# Substitutions in an antibody Fv directed at a MerR family regulator

The target is a MerR family transcriptional regulator from Pseudomonadota.

Target sequence: MQIGEIASATGISRDTLRFYEKRGLLSARRGANGYRDYAPEAVGWLRYIRTAQQLGFSLKEIEADLPLLAAPEASAEQLRAALQAKMAEIDQRIAGLTALRGELARRLGEPMAECPLR

Starting Fv, numbered sequentially along each chain: VH: EVQLVQSGAEVKKPGESLKISCKGSGANVNRYYLGWVRQMPGKGLEWMGDIYPGYSRTTYSEKFKVQVTISADKSISTAYLQWSSLKASDTAMYYCARLHSGVQPKPEEYFDYWGQGTLVTVSS VL: DIVMTQTPLSLSVTPGQPASISCRSSQSLVEDDGDTYLHWYLQKPGQSPQLLIYKVSNRASGVPDRFSGSGSGTDFTLKISRVEAEDVGVYYCSQGPQLPYTFGQGTKVEIK

In silico complex, binder last:
């Protein structure tokens, strides 16, 4: 797929896609005319990256998922274990975000003069 | 174990059509590029092109793109190399090979498994 | 197209002696990820090519440790520390990800 096709399919800007390439999260073959050709499975992987970033995962954390979640040769047992481990990480993140939201809601109920953020 | 099994040797005359096959087993070959590599008698290796069967996406070497058609049938994990009109200069060994894809989308760009080869002989 | 040039094109080696094959590319094979995409294949007589070394120095599964690869940029070397009878064949270097994928001319290794 060309970079424009991927950008259209994922909603990710070309500049962000180039940043992912430099970070090692995305790669392409280079044609004789200089155009990049991406594997079609890149679409699913890129959607995962964007969703994980929106939920507060760092690129380093996402990069650690590559060998287990994106490898086409992973055994069913390895994939199941990797998915379960990732679900546990996501559950911890949800719990933390829920706690943070609760704290902000509690502080919103306090007089503004006593808010430590002021 | 990954295996690529190619169709048998062919003896043809100039002007005839031909379609040779490469069937993958032991892994989901629809999620890999399958490449075709030519070796002329006593010569080295030439990449002709490849296909990603899961999306039916083909890429050709400029040298070969008007001479051959690369296709696949993902339902039977099989890639094809096809000529509409053979020439004597098409006499060669033809290999299919799987392009190693490390973690997607980060291919490592080497051929980790090779078929046994299909000898095509084109003579009057 | 990236031209891959191998030297020597033919090599006769006494069993147990070392062998060295050079491969030179017309352009740097270092990619944006910092890795170098130079690979080696061996084609034994009457057989298909088989992967020997990938990304300069990584041995493929089942490849004996007497095979080693080194090099950087445009200049690469395959070494066999002690040549055995089973090492006879033609050795090819190759590059990707730049299309078209290209191979060196091959180096035929024979036992003396």
């Amino acid at each position: 797929m060309q970079i424009g096709e991927i950008a259209s399919a994922t909603g990710i800007s070309r500049d962000t896609l180039r940043f992912y390439e430099k970070r090692g999260l995305l790669s392409a073959r280079r044609g004789a005319n200089g155009y990049r050709d991406y594997a079609p499975e890149a679409v699913g992987w890129l959607r995962y990256i964007r969703t994980a970033q929106q939920l507060g995962f760092s690129l380093k954390e996402i990069e650690a998922d590559l060998p287990l979640l994106a490898a086409p040769e992973a055994s069913a047992e390895q994939l199941r274990a990797a998915l379960q481990a990732k679900m546990a990480e996501i559950d911890q993140r949800i719990a933390g975000l829920t706690a943070l939201r609760g704290e902000l809601a509690r502080r919103l109920g306090e007089p503004m003069a006593e808010c430590p953020l002021r | 174990e990954v295996q690529l099994v190619q169709s048998g040797a062919e003896v043809k005359k100039p002007g005839e059509s031909l379609k040779i096959s490469c069937k993958g087993s032991g892994a989901n070959v629809n999620r890999y590029y399958l490449g075709w590599v030519r070796q002329m008698p006593g010569k080295g290796l030439e990449w002709m092109g490849d296909i990603y069967p899961g999306y039916s996406r083909t890429t050709y070497s400029e040298k070969f793109k008007v001479q051959v058609t690369i296709s696949a049938d993902k339902s039977i994990s099989t890639a094809y190399l096809q000529w509409s009109s053979l020439k004597a200069s098409d006499t060669a060994m033809y290999y299919c090979a799987r392009l190693h894809s490390g973690v997607q989308p980060k291919p490592e760009e080497y051929f980790d498994y090779w078929g046994q080869g299909t000898l095509v002989t084109v003579s009057s | 197209d990236i031209v891959m040039t191998q030297t020597p094109l033919s090599l006769s080696v006494t069993p147990g002696q070392p062998a060295s094959i050079s491969c030179r590319s017309s352009q740097s094979l270092v990619e944006d990820d910092g890795d170098t995409y130079l690979h080696w294949y061996l084609q034994k007589p009457g057989q298909s090519p088989q992967l020997l070394i990938y990304k300069v120095s990584n041995r493929a599964s089942g490849v004996p440790d007497r095979f080693s690869g080194s090099g950087s940029g445009t200049d690469f070397t395959l070494k066999i520390s002690r040549v055995e009878a089973e090492d006879v064949g033609v050795y090819y270097c190759s590059q990707g990800p730049q299309l078209p994928y290209t191979f060196g001319q091959g180096t035929k290794v024979e036992i003396k």

All structures and effects described here come from computation, and none has been measured in an experiment.

## 1. Heavy R57Y and E109W

In the starting Fv, the first parent, heavy Arg57 (CDR-H2) forms a salt bridge with target Asp37 and touches Met1 and Pro40, while heavy Glu109 (CDR-H3) lies against target Arg29. Together, the substitutions are predicted to boost binding, and the candidate becomes the parent.

Heavy Tyr57 hydrogen-bonds to target Asp37 and still meets Pro40, and heavy Trp109 covers target Ser27, Ala28 and Arg29. Broader aromatic packing probably helps, although neither substitution can be credited alone.

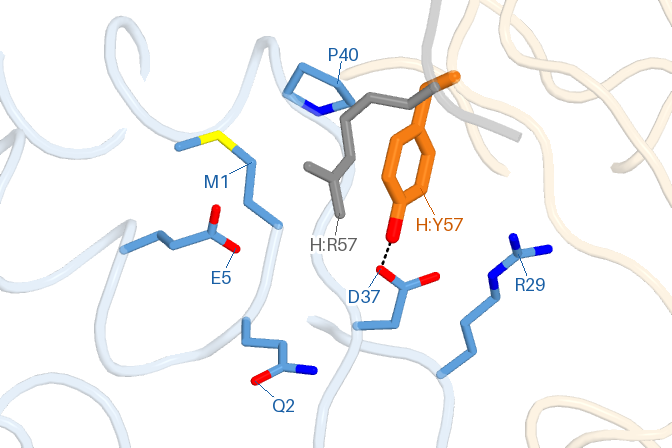
Heavy R57Y near target Met1, Asp37 and Pro40, with the old side chain gray, the new one orange and target residues blue. Here and below, any dashes link polar atoms that lie close in one sampled model; only those that persist from model to model count as bonds in the text.

## 2. Heavy R31G and light D33S

Heavy Arg31 (CDR-H1) forms a salt bridge with target Glu41, whereas light Asp33 (CDR-L1) only grazes target Glu21 and Lys22. Predicted affinity is essentially unchanged, and the parent stays.

Neither new residue holds a steady contact. Heavy Gln104 gains contacts with target Ser27 and Ala42, which may offset the lost salt bridge.

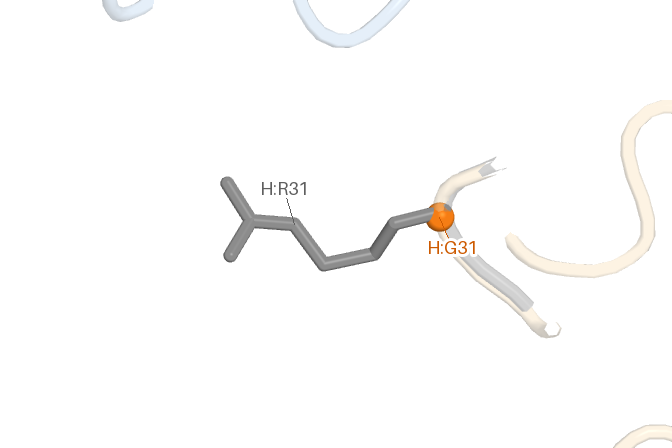
Heavy R31G, with the old binder overlaid on the new pose and no target residue near enough to draw.

## 3. Heavy R31F

Phenylalanine replaces heavy Arg31, the charge partner of target Glu41. The candidate comes out level in the prediction and is not retained.

The ring only brushes target Glu41, and heavy Tyr52 gains contact with target Ala39. In this parent, the salt bridge appears dispensable.

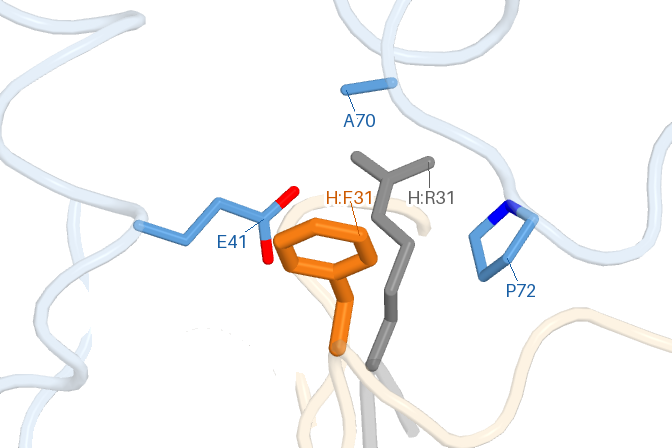
Heavy R31F with target Glu41, Ala70 and Pro72.

## 4. Heavy P105L

Heavy Pro105 (CDR-H3) makes only glancing contact with target Leu66 and Ala70. With leucine here, predicted affinity rises, and the substitution is carried forward.

Heavy Leu105 settles among target Leu26, Ala42, Trp45, Leu46 and Leu66 and makes a backbone-to-backbone hydrogen bond with target Ser27. The gain likely comes from filling this hydrophobic pocket, perhaps aided by the backbone NH that proline lacks.

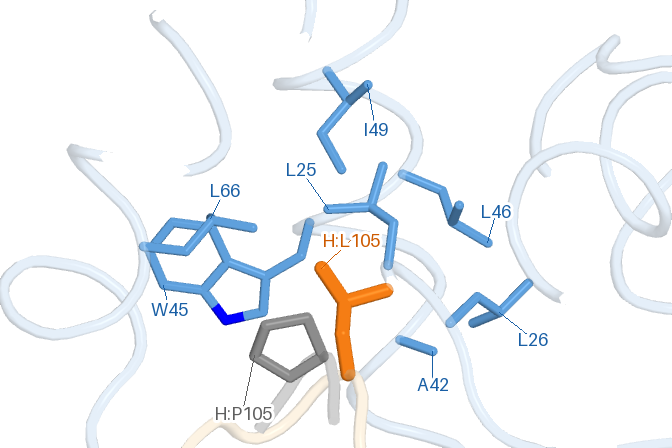
Heavy P105L with target Leu26, Ala42, Trp45, Leu46 and Leu66.

## 5. Heavy Q104I

Heavy Gln104 (CDR-H3) hydrogen-bonds to target Glu41 and Trp45, rests against Pro72 and shares a backbone hydrogen bond with target Ala70. Predicted affinity increases with isoleucine, making this candidate the parent.

Heavy Ile104 keeps the backbone bond and lies against target Glu41, Trp45 and Pro72. Nonpolar contact with the tryptophan and proline rings seems to be worth more than the glutamine's side-chain hydrogen bonds.

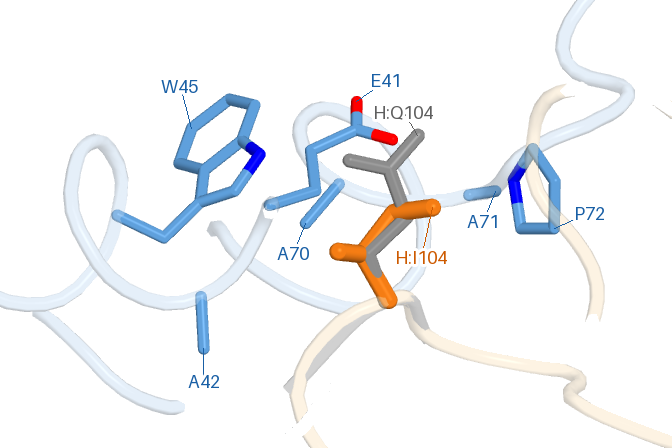
Heavy Q104I beside target Glu41, Trp45, Ala70 and Pro72.

## 6. Heavy D50Q

Heavy Asp50 (CDR-H2), which forms a salt bridge with target Arg29, becomes a longer, neutral glutamine. Predicted affinity falls sharply, so the parent stands.

The complex cannot be modelled with confidence, leaving no new contacts to interpret. Loss of the negative charge facing target Arg29 is a plausible cause.

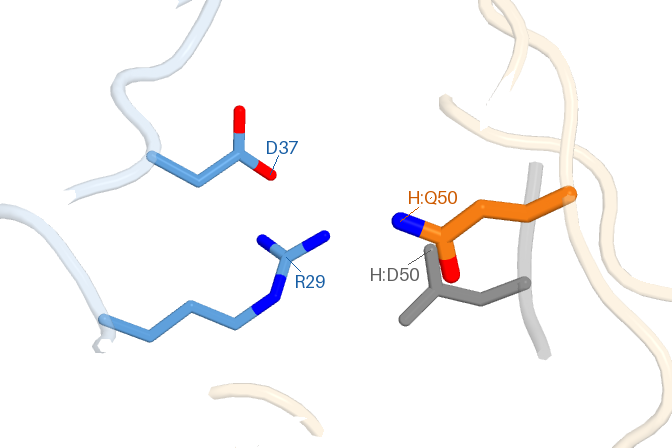
Heavy D50Q with target Arg29 and Asp37.

## 7. Heavy D50G

Glycine removes the heavy Asp50 side chain that pairs with target Arg29. This is predicted to diminish binding greatly, and aspartate is kept.

Again, no reliable binding geometry emerges. Since a longer and a smaller neutral residue fare alike, the missing carboxylate is a likelier explanation than crowding.

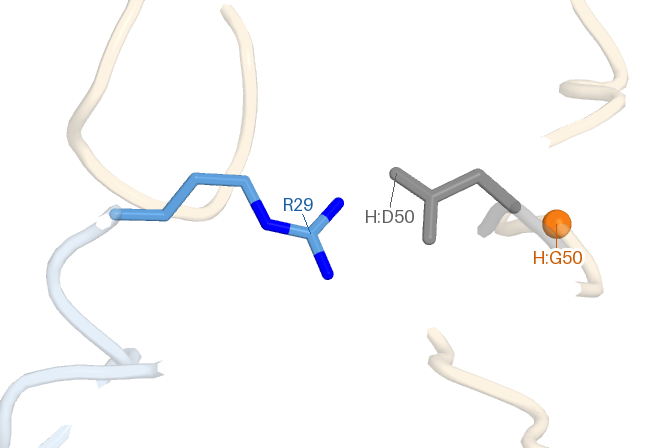
Heavy D50G with target Arg29.

## 8. Heavy R31F

Phenylalanine now enters a parent carrying heavy Ile104 and Leu105, in which heavy Arg31 pairs with target Glu41 and also touches Pro72. The candidate comes out far behind in the prediction and is dropped.

Heavy Phe31 contacts target Glu41 without a salt bridge, the Fv shifts, and heavy Asn28 and Tyr32 lose contacts with target Glu73. The same substitution is neutral in candidate 3, suggesting that the altered CDR-H3 makes the pose more dependent on the arginine.

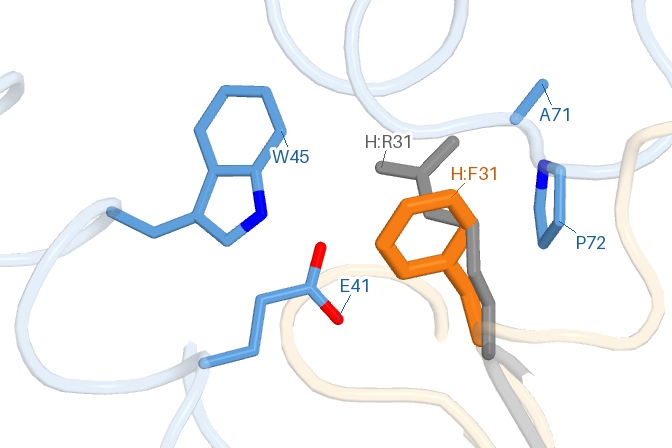
Heavy R31F with target Glu41, Trp45, Ala71 and Pro72.

## 9. Heavy R31K and W109G

Heavy Arg31 engages target Glu41 and Pro72, and heavy Trp109 spans target Ser27 to Arg29, hydrogen-bonding to the serine. Predicted affinity is much lower with lysine and glycine in their places, and neither is kept.

Heavy Lys31 still touches target Pro72 but bonds to the backbone of target Leu69 instead of pairing with Glu41. Heavy Gly109 makes no lasting contact, and CDR-H1 loses hydrogen bonds to target Glu73. Either substitution, or both, could be responsible.

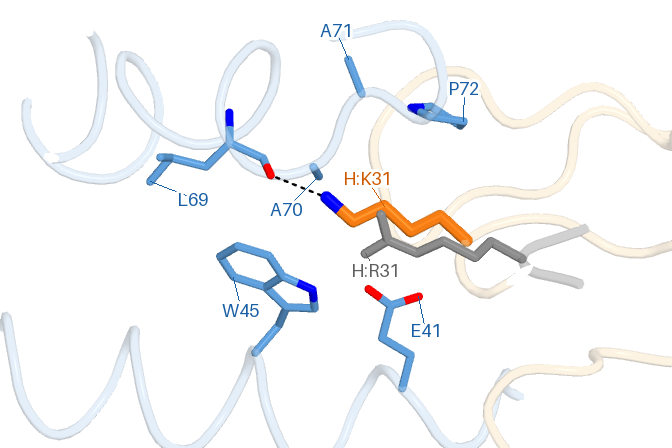
Heavy R31K near target Glu41, Leu69 and Pro72.

## 10. Heavy Y33R

Heavy Tyr33 (CDR-H1) lies against target Arg29 and Ala39 and hydrogen-bonds to the alanine's backbone. With arginine, predicted affinity decreases steeply, and the parent is unchanged.

Heavy Arg33 places a positive charge close to target Arg29, while heavy Arg31 and Tyr52 lose their polar bonds to target Glu41. Repulsion probably unsettles the surrounding interface.

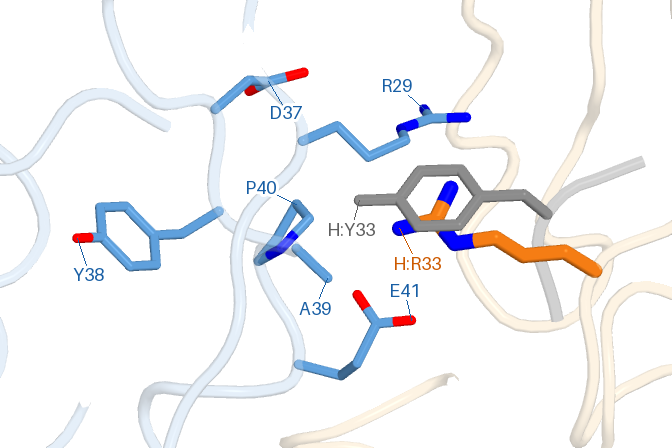
Heavy Y33R with target Arg29, Ala39 and Glu41.

## 11. Heavy I104F and W109Q

Heavy Ile104 contacts target Glu41, Trp45, Ala70 and Pro72, and heavy Trp109 covers target Ser27 to Arg29. The pair of substitutions is predicted to diminish binding severely and is not adopted.

Heavy Phe104 touches target Trp45 and Ala70 but lacks the backbone hydrogen bond, and heavy Gln109 reaches only target Arg29. Poorer fit at both sites may contribute, but their shares cannot be separated.

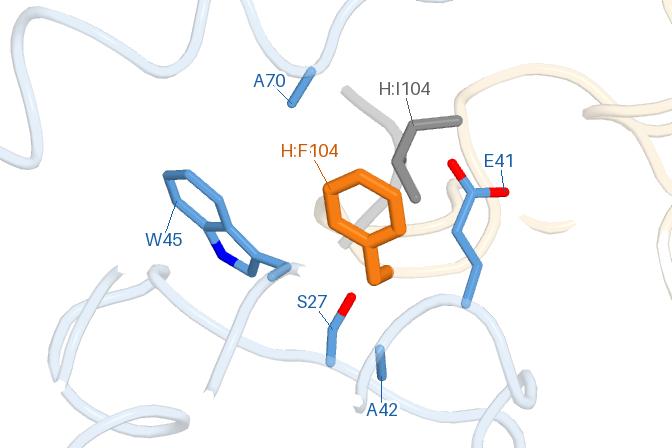
Heavy I104F near target Glu41, Trp45 and Ala70, with the old binder overlaid on the new pose.

## 12. Heavy L105F

Phenylalanine replaces heavy Leu105, which occupies the hydrophobic pocket beside target Trp45. Predicted affinity falls, so leucine stays.

The ring touches target Glu41, Ala42, Trp45, Leu66 and Ala70, but contact with target Leu26 and Leu46 and the backbone bond to Ser27 are lost. It is probably too bulky to sit as leucine does.

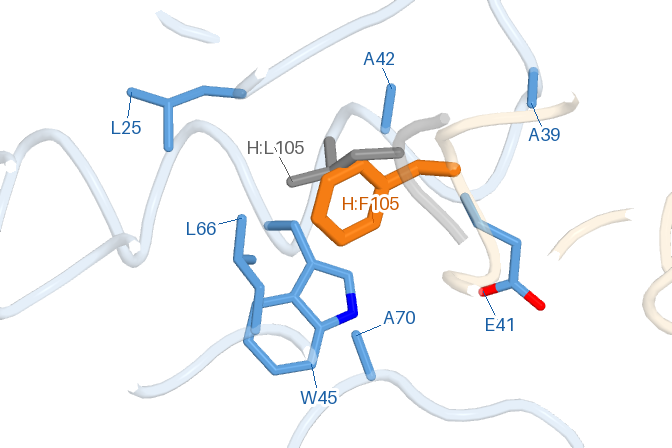
Heavy L105F among target Ala42, Trp45, Leu66 and Ala70.

## 13. Heavy Y55W and Y57I

In CDR-H2, heavy Tyr55 rests on target Pro40 and Glu41, while heavy Tyr57 touches target Pro40 and hydrogen-bonds to Asp37 and the Met1 backbone. This candidate comes out behind in the prediction, and both tyrosines remain.

Heavy Trp55 meets the same partners as before, whereas heavy Ile57 retains only target Pro40. The lost hydrogen bonds are a plausible cause, though an effect of the larger tryptophan cannot be excluded.

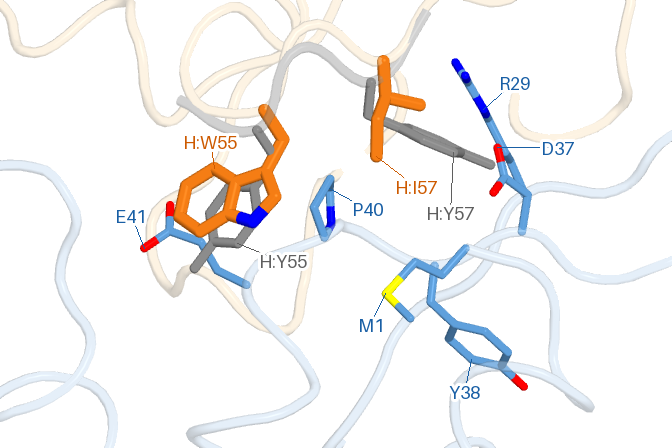
Heavy Y55W and Y57I with target Met1, Asp37, Pro40 and Glu41.

## 14. Heavy T59S

Heavy Thr59 (CDR-H2) both touches and hydrogen-bonds to target Arg29. Predicted affinity holds about steady with serine, and the parent keeps threonine.

Heavy Ser59 preserves the hydrogen bond but not the packing, suggesting that the threonine's methyl group adds little.

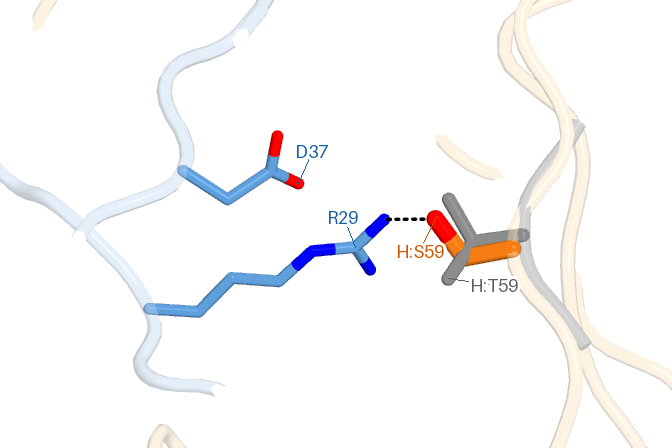
Heavy T59S beside target Arg29 and Asp37.

## 15. Heavy I104W

Tryptophan replaces heavy Ile104, which sits among target Glu41, Trp45 and Pro72 and bonds to the Ala70 backbone. Predicted affinity is far lower, and isoleucine is retained.

Heavy Trp104 contacts only target Trp45, and neighbouring heavy Leu105 loses target Leu46. As with phenylalanine in candidate 11, the backbone bond disappears, so large rings appear to fit this site poorly.

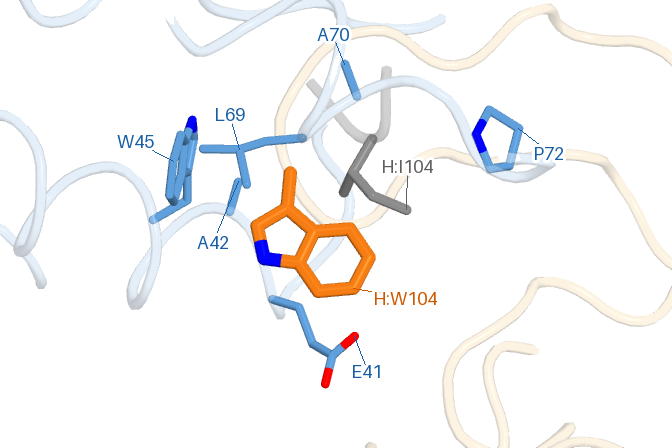
Heavy I104W with target Glu41, Trp45, Ala70 and Pro72.

## 16. Heavy K106I

Heavy Lys106 (CDR-H3) touches target Gly24 and Ser27 and hydrogen-bonds to the glycine's backbone. Isoleucine leaves predicted affinity about the same, and the parent stands.

Heavy Ile106 lies against target Leu25 and Ser27, apparently exchanging a hydrogen bond for packing of similar value.

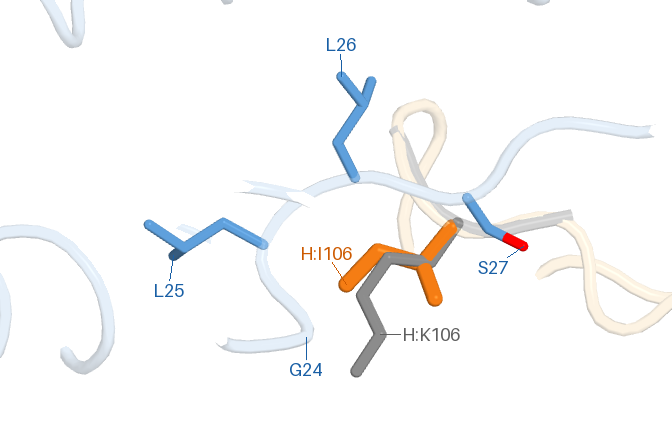
Heavy K106I with target Gly24, Leu25, Leu26 and Ser27.

## Overall best design

Candidate 5, carrying heavy R57Y, Q104I, P105L and E109W, is the best design. It comes out far ahead of the starting Fv in the prediction, and its interface is modelled with moderate confidence.

Final sequence: VH: EVQLVQSGAEVKKPGESLKISCKGSGANVNRYYLGWVRQMPGKGLEWMGDIYPGYSYTTYSEKFKVQVTISADKSISTAYLQWSSLKASDTAMYYCARLHSGVILKPEWYFDYWGQGTLVTVSS VL: DIVMTQTPLSLSVTPGQPASISCRSSQSLVEDDGDTYLHWYLQKPGQSPQLLIYKVSNRASGVPDRFSGSGSGTDFTLKISRVEAEDVGVYYCSQGPQLPYTFGQGTKVEIK

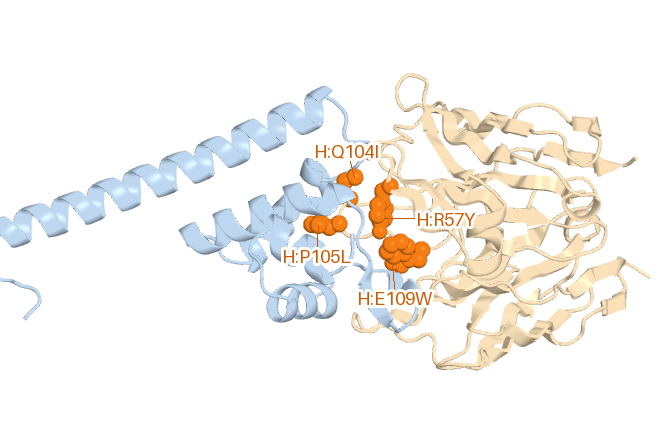
The final complex, with the target pale blue, the binder pale orange and side chains that differ from the start as orange spheres.

## What the predictions favor

Around target Trp45, the predictions favor medium-sized aliphatic side chains: leucine at heavy 105 to fill the pocket and isoleucine at heavy 104 beside it, each also making a backbone hydrogen bond. Target Arg29 is best met by aspartate at heavy 50 and tyrosine at heavy 33. Heavy Tyr57 and Trp109 are favored as a pair, combining aromatic packing with hydrogen bonds. Light Glu31 and Asp32 pair with target Arg30 and Arg36 in the model, but their importance is untested.

Heavy 59 tolerates serine, and heavy 106 tolerates isoleucine. Heavy 31 is best left as arginine, facing target Glu41, once heavy Ile104 and Leu105 are present. The predictions argue against aromatic rings at heavy 104 or 105, removal of the acid at heavy 50, and a positive charge at heavy 33 next to target Arg29.